# Substitutions in a nanobody designed against 7-carboxy-7-deazaguanine synthase

Target, 7-carboxy-7-deazaguanine synthase from a Planctomycetota bacterium: MDSGKGHLLEIFSSWQGEGPYAGLRQIFVRLSGCHLRCVYCDTPESWERAGAWTMNGQKRSNPTTVAETLDAIRSLGPHPSVSLTGGEPVIQAEFVREVALGVREMGMKTYLDTSGTLSDRLAVCADAIDIFAFDIKLPSWPGVRSDWDDVARCLGLARGREAFVKIVVMQDTREEDLARAARMVPPEMALILQLATPVNPSTVPPDGETLARLRRACGRDVSVMPQLHVIAGWK

Starting nanobody: DVQLQESGGGLVQAGGSLRLSCAASGSIDSFRQKGWWRQAPGKEREFVARIWGVLPPSLADSVKGRFTISIDSAENTLALQMNRLKPEDTAVYYCFASFGRSYWGQGTQVTVSS

The site combined a hydrophobic surface, including target Pro20, Tyr21, Phe164, Ala190 and Ile192, with the charged target residues Lys109, Glu162, Glu188 and Asp221. The binder met it with all three CDR loops and part of its framework.

All structures and binding effects described here were computed, not measured. Numbering runs sequentially along each chain, without an antibody scheme. Each step modified the template, the best design up to that point.

## Step 1: Glutamine 33 to lysine, leucine 55 to methionine

With glutamine 33 changed to lysine and leucine 55 to methionine, the binder showed a predicted loss in affinity. In CDR1, Lys33 only grazed target Glu162, as glutamine had, and brushed Glu188. In CDR2, Met55 kept leucine's contacts with target Pro20 and Ile192 and added Ala190.

Binder Trp52 gained a hydrogen bond to target Tyr21 but left Ala163, while binder Phe47 and Arg50 lost their packing against target Glu188 and Ala190, respectively. These losses may have outweighed the gains, and the template was retained.

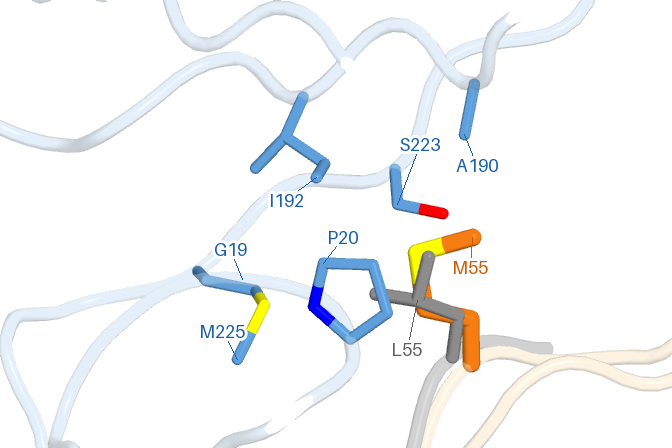
Leucine 55 to methionine near target Pro20, Ala190 and Ile192, with the old side chain gray, the new one orange and target residues blue. The close-ups each come from a single predicted structure, whose polar contacts are dashed; the text goes by what most predictions agree on, which may be fewer bonds.

## Step 2: Tryptophan 52 to lysine, serine 98 to histidine

For tryptophan 52 to lysine with serine 98 to histidine, predicted binding was far lower, and no reliable complex emerged. Trp52 had lain against target Pro20, Tyr21, Glu162, Ala163, Phe164 and Ala190, a mostly nonpolar surface that a thin, charged lysine would cover poorly. In CDR3, Ser98 had hydrogen-bonded to target Glu162, an arrangement the bulkier histidine may have disturbed.

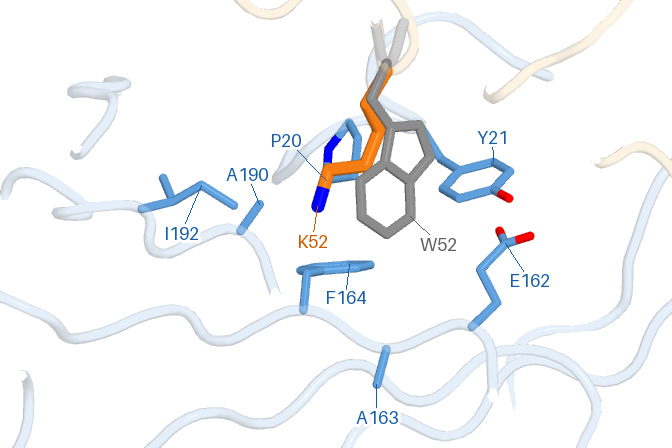
Tryptophan 52 to lysine, overlaid on the template's pose, near target Pro20, Tyr21 and Phe164.

## Step 3: Serine 58 to arginine, phenylalanine 99 to valine

Introducing serine 58 to arginine and phenylalanine 99 to valine sharply lowered predicted binding, leaving the binder's placement uncertain. Phe99 had spanned target Tyr21, Pro80, Lys109 and Ile131, probably beyond the reach of valine. Arginine could in principle pair with target Asp221, but it was much longer than the serine that had hydrogen-bonded there.

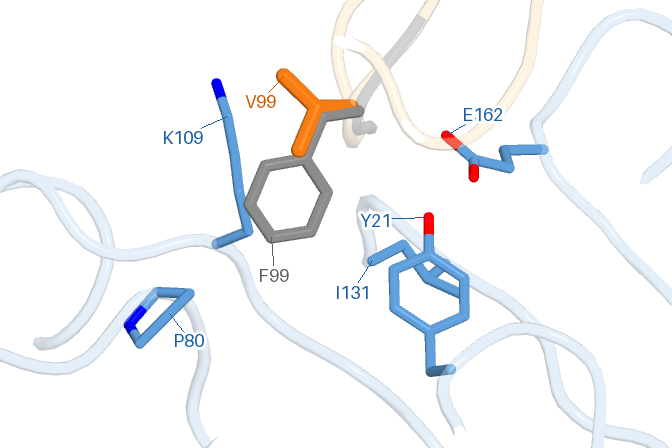
Phenylalanine 99 to valine near target Tyr21, Pro80, Lys109 and Ile131.

## Step 4: Arginine 32 to lysine, leucine 55 to arginine

The variant with arginine 32 to lysine and leucine 55 to arginine lost much of its predicted strength and had no dependable docking position. Arg32 had rested on target Tyr21 and hydrogen-bonded to the Pro20 backbone. Lysine kept the charge but lacked the flat guanidinium group suited to both roles. Arg55 put a charge where leucine had met nonpolar target Pro20 and Ile192.

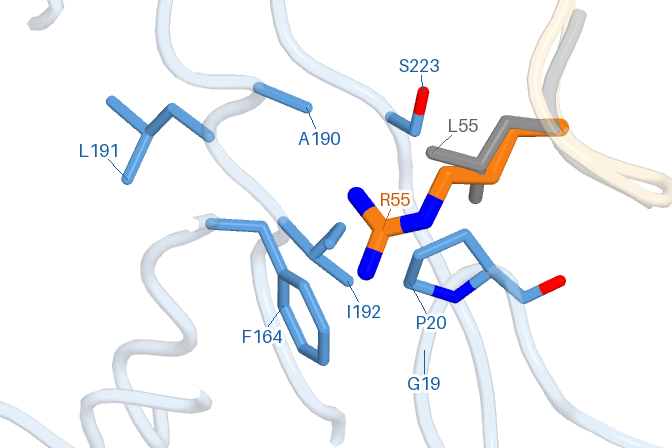
Leucine 55 to arginine, overlaid on the template's pose, near target Pro20 and Ile192.

## Step 5: Valine 54 to tryptophan, leucine 55 to serine

For the binder carrying valine 54 to tryptophan and leucine 55 to serine, association was predicted to be strongly disfavored, with no credible bound structure. Val54 had sat lightly against target Gly19, Pro20, Ala22 and Met225, perhaps with too little room for an indole ring. Serine also removed leucine's hydrophobic bulk beside target Ile192.

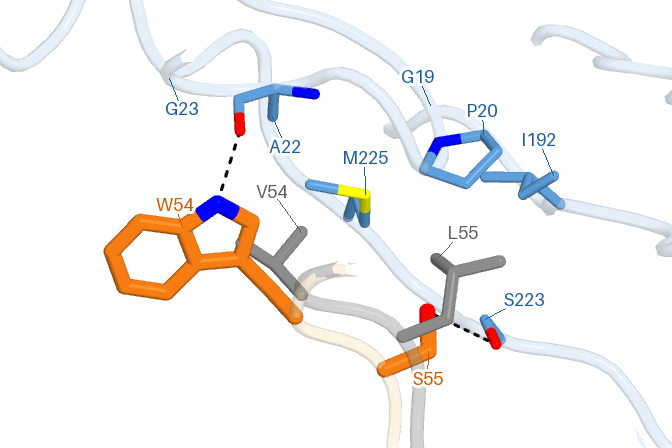
Valine 54 to tryptophan and leucine 55 to serine near target Pro20, Ile192 and Met225.

## Step 6: Valine 54 to aspartate, leucine 55 to isoleucine

When valine 54 to aspartate and leucine 55 to isoleucine were introduced, predicted binding declined. Asp54 made no lasting contact, plausibly because a carboxylate prefers water to this nonpolar surface. Ile55 kept target Pro20 but exchanged Ile192 for Met225, and binder Trp52 lost target Ala163. Branching closer to the backbone may have altered the loop's fit.

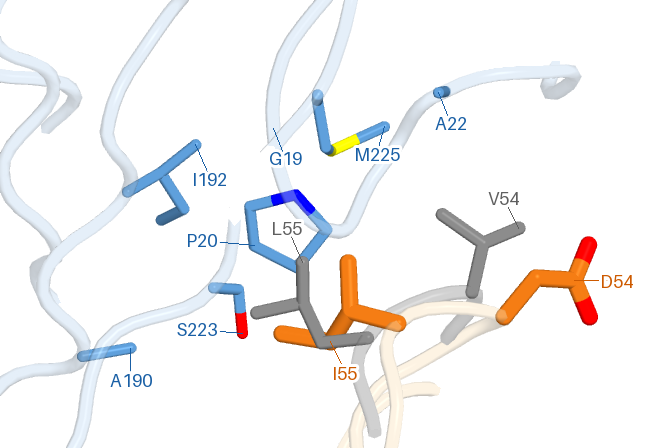
Valine 54 to aspartate and leucine 55 to isoleucine near target Pro20, Ile192 and Met225.

## Step 7: Arginine 50 to asparagine, glycine 100 to threonine

After arginine 50 became asparagine and glycine 100 became threonine, the binder showed a large predicted loss in affinity and could not be placed reliably. Arg50 had hydrogen-bonded to the target Glu188 backbone and lain against Ala190, and asparagine was probably too short to do so. Gly100 had bonded to target Glu162 through its backbone, a close approach that a side chain could obstruct.

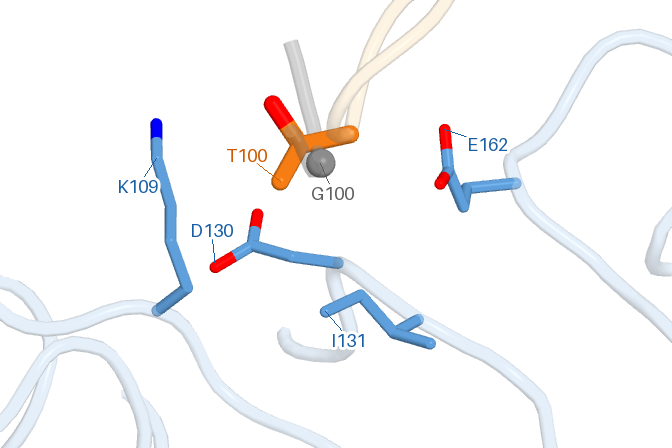
Glycine 100 to threonine near target Lys109, Ile131 and Glu162.

## Step 8: Arginine 50 to glycine, leucine 55 to tyrosine

For arginine 50 to glycine with leucine 55 to tyrosine, computed binding was much lower, and the complex was poorly defined. Glycine removed the side chain that had reached target Glu188 and Ala190. Tyrosine's rigid ring may also have been too large for leucine's place against target Pro20 and Ile192.

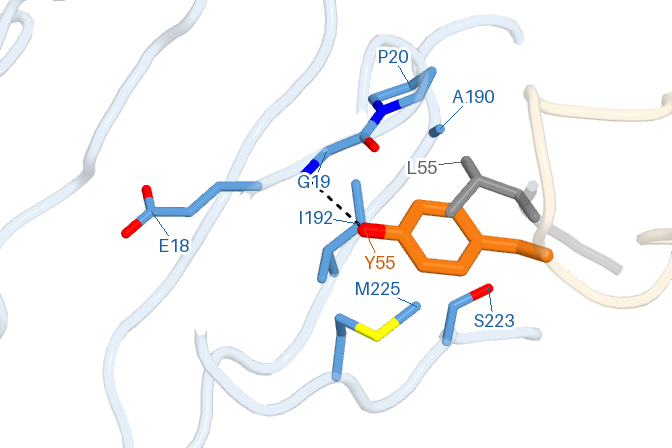
Leucine 55 to tyrosine near target Pro20, Ala190 and Ile192.

## Step 9: Serine 58 to glutamate, glycine 100 to phenylalanine

Introducing serine 58 to glutamate and glycine 100 to phenylalanine greatly reduced predicted binding, and no trustworthy pose remained. Glutamate replaced a hydrogen-bond partner of target Asp221 with a like charge. Phenylalanine added a bulky ring where the binder's backbone had met target Glu162. This step alone could not separate repulsion from crowding.

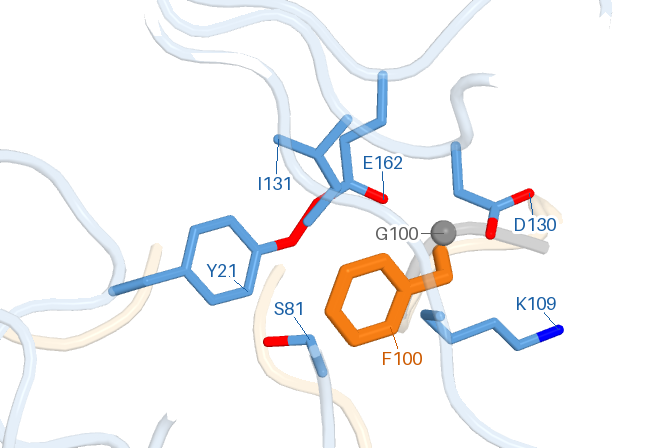
Glycine 100 to phenylalanine near target Lys109, Ile131 and Glu162.

## Step 10: Leucine 55 to arginine, proline 56 to aspartate

The modelled interaction of the variant with leucine 55 to arginine and proline 56 to aspartate weakened greatly, leaving its geometry unresolved. Arginine again brought charge to the position facing target Pro20 and Ile192. Pro56 had only skimmed target Ser223, but its ring may have helped hold CDR2 in shape.

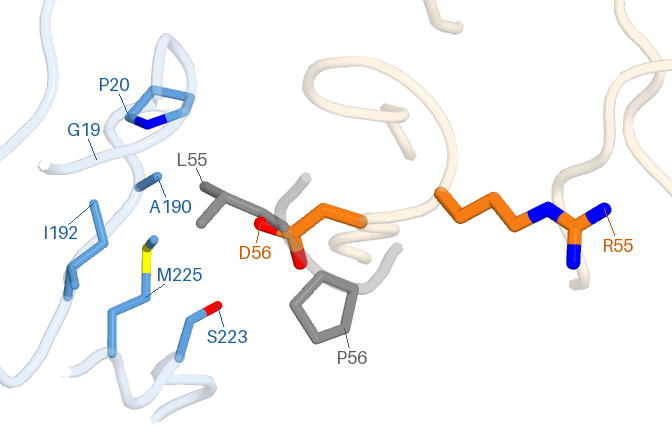
Leucine 55 to arginine and proline 56 to aspartate, overlaid on the template's pose, near target Pro20, Ile192 and Ser223.

## Step 11: Phenylalanine 31 to tyrosine, arginine 101 to threonine

For the binder carrying phenylalanine 31 to tyrosine and arginine 101 to threonine, association was predicted to be favored, and this variant became the template. Neither ring at position 31 made a persistent target contact. Arg101 had brushed target Lys109, a like charge, whereas neutral Thr101 hydrogen-bonded to it. This was a plausible source of the gain, although the substitutions were not tested separately.

Binder Trp52 also gained a hydrogen bond to target Tyr21. Binder Arg50 lost contact with target Ala190, and binder Ser58 lost its bond to target Asp221.

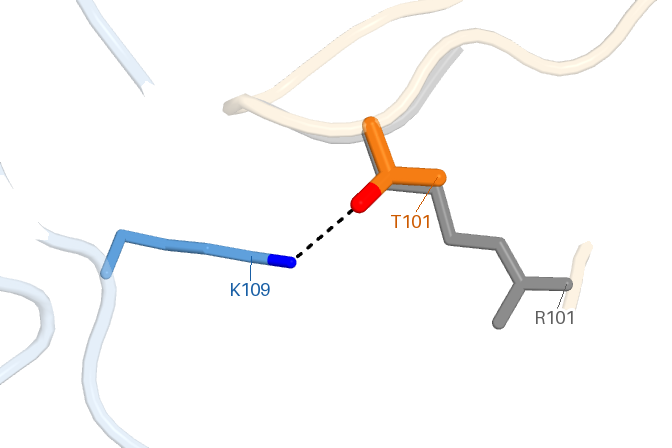
Arginine 101 to threonine beside target Lys109.

## Step 12: Tryptophan 52 to leucine, glycine 100 to serine

When tryptophan 52 to leucine and glycine 100 to serine entered the new template, predicted binding fell steeply, with no convincing complex. Leucine was hydrophobic but lacked both the indole's breadth and its hydrogen bond to target Tyr21. Even serine may have disturbed the backbone bond from position 100 to target Glu162. The template was kept.

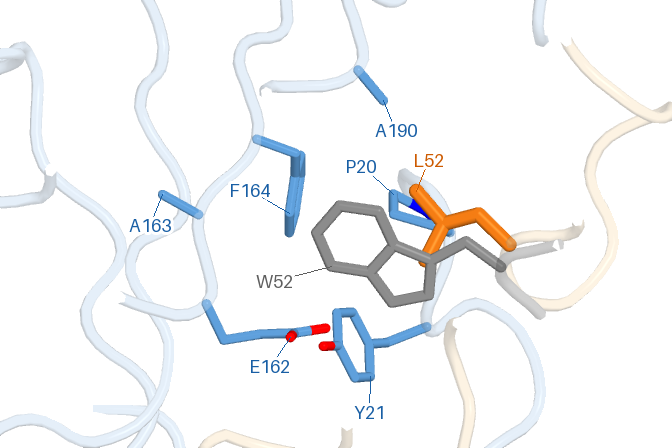
Tryptophan 52 to leucine near target Tyr21, Phe164 and Ala190.

## Step 13: Glutamine 33 to asparagine, leucine 59 to tyrosine

After glutamine 33 to asparagine and leucine 59 to tyrosine, the binder showed a predicted gain in affinity, and both substitutions were carried forward. Asn33 hydrogen-bonded to target Glu162, which glutamine had only grazed, suggesting that the shorter amide was better positioned. In CDR2, Tyr59 bonded through its backbone to target Asp221, where leucine had made slight contact. Binder Arg50 also regained target Ala190.

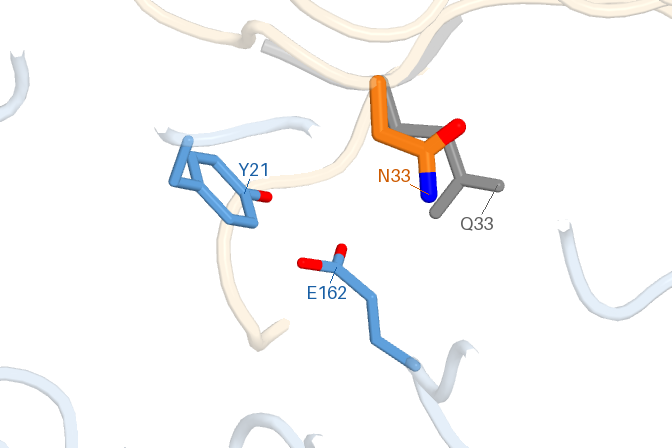
Glutamine 33 to asparagine near target Tyr21 and Glu162.

## Step 14: Serine 58 to glutamate, tyrosine 59 to phenylalanine

For serine 58 to glutamate with tyrosine 59 to phenylalanine, predicted binding was about steady, and the template stood. Position 58 traded a faint contact with target Asp221 for one with Ala190. Phe59 lost the backbone bond to target Asp221, and the contacts did not explain why this cost so little. The tolerance of Glu58 here pointed toward Phe100 as the larger problem in step 9, although the templates differed.

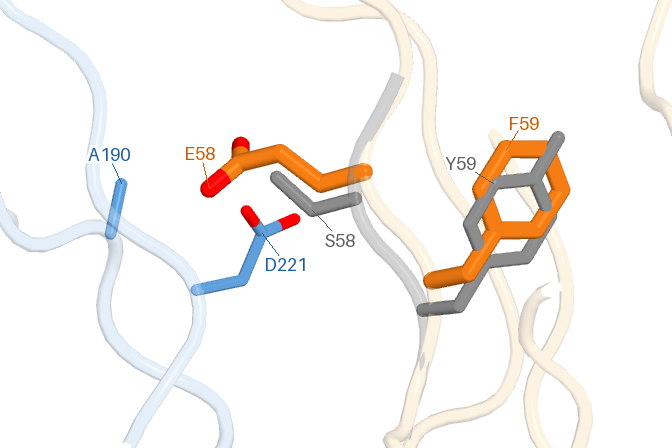
Serine 58 to glutamate and tyrosine 59 to phenylalanine near target Ala190 and Asp221.

## The resulting design

The best design came from step 13. It carried Tyr31, Asn33, Tyr59 and Thr101, and its predicted binding was far better than that of the starting nanobody.

Final sequence: DVQLQESGGGLVQAGGSLRLSCAASGSIDSYRNKGWWRQAPGKEREFVARIWGVLPPSYADSVKGRFTISIDSAENTLALQMNRLKPEDTAVYYCFASFGTSYWGQGTQVTVSS

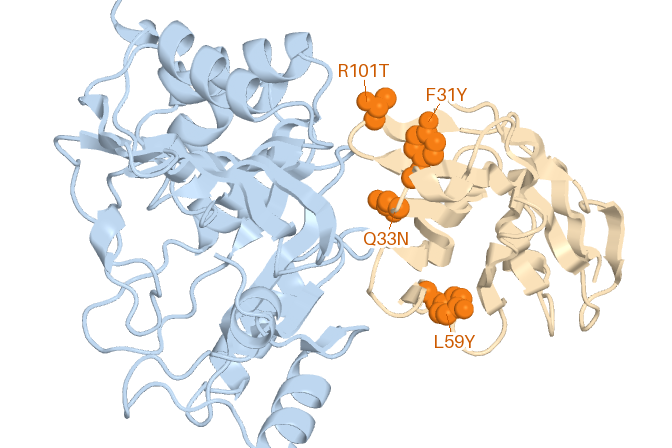
The whole final complex, with the target pale blue, the binder pale orange and side chains that differ from the start as orange spheres.

## What the target asks of a binder

The predictions favored broad aromatic rings at binder Trp52 and Phe99, both against target Tyr21, with compact aliphatic Val54 and Leu55 beside target Pro20. Binder Arg32 and Arg50 supplied long side chains that combined packing with hydrogen bonds to the target backbone. In the framework, Trp37 and Phe47 lay against target Glu188, and Lys64 formed a salt bridge with target Asp221.

Small, neutral polar groups suited the other charges. Binder Asn33, Ser98 and the Gly100 backbone bonded to target Glu162, and Thr101 to target Lys109. Positions 58 and 59 appeared more permissive.

The predictions argued against shrinking the aromatic anchors, shortening Arg50, placing charge or large rings at positions 54 and 55, and adding any side chain at position 100. Because every substitution was tested in a pair, these position-by-position preferences remain inferences.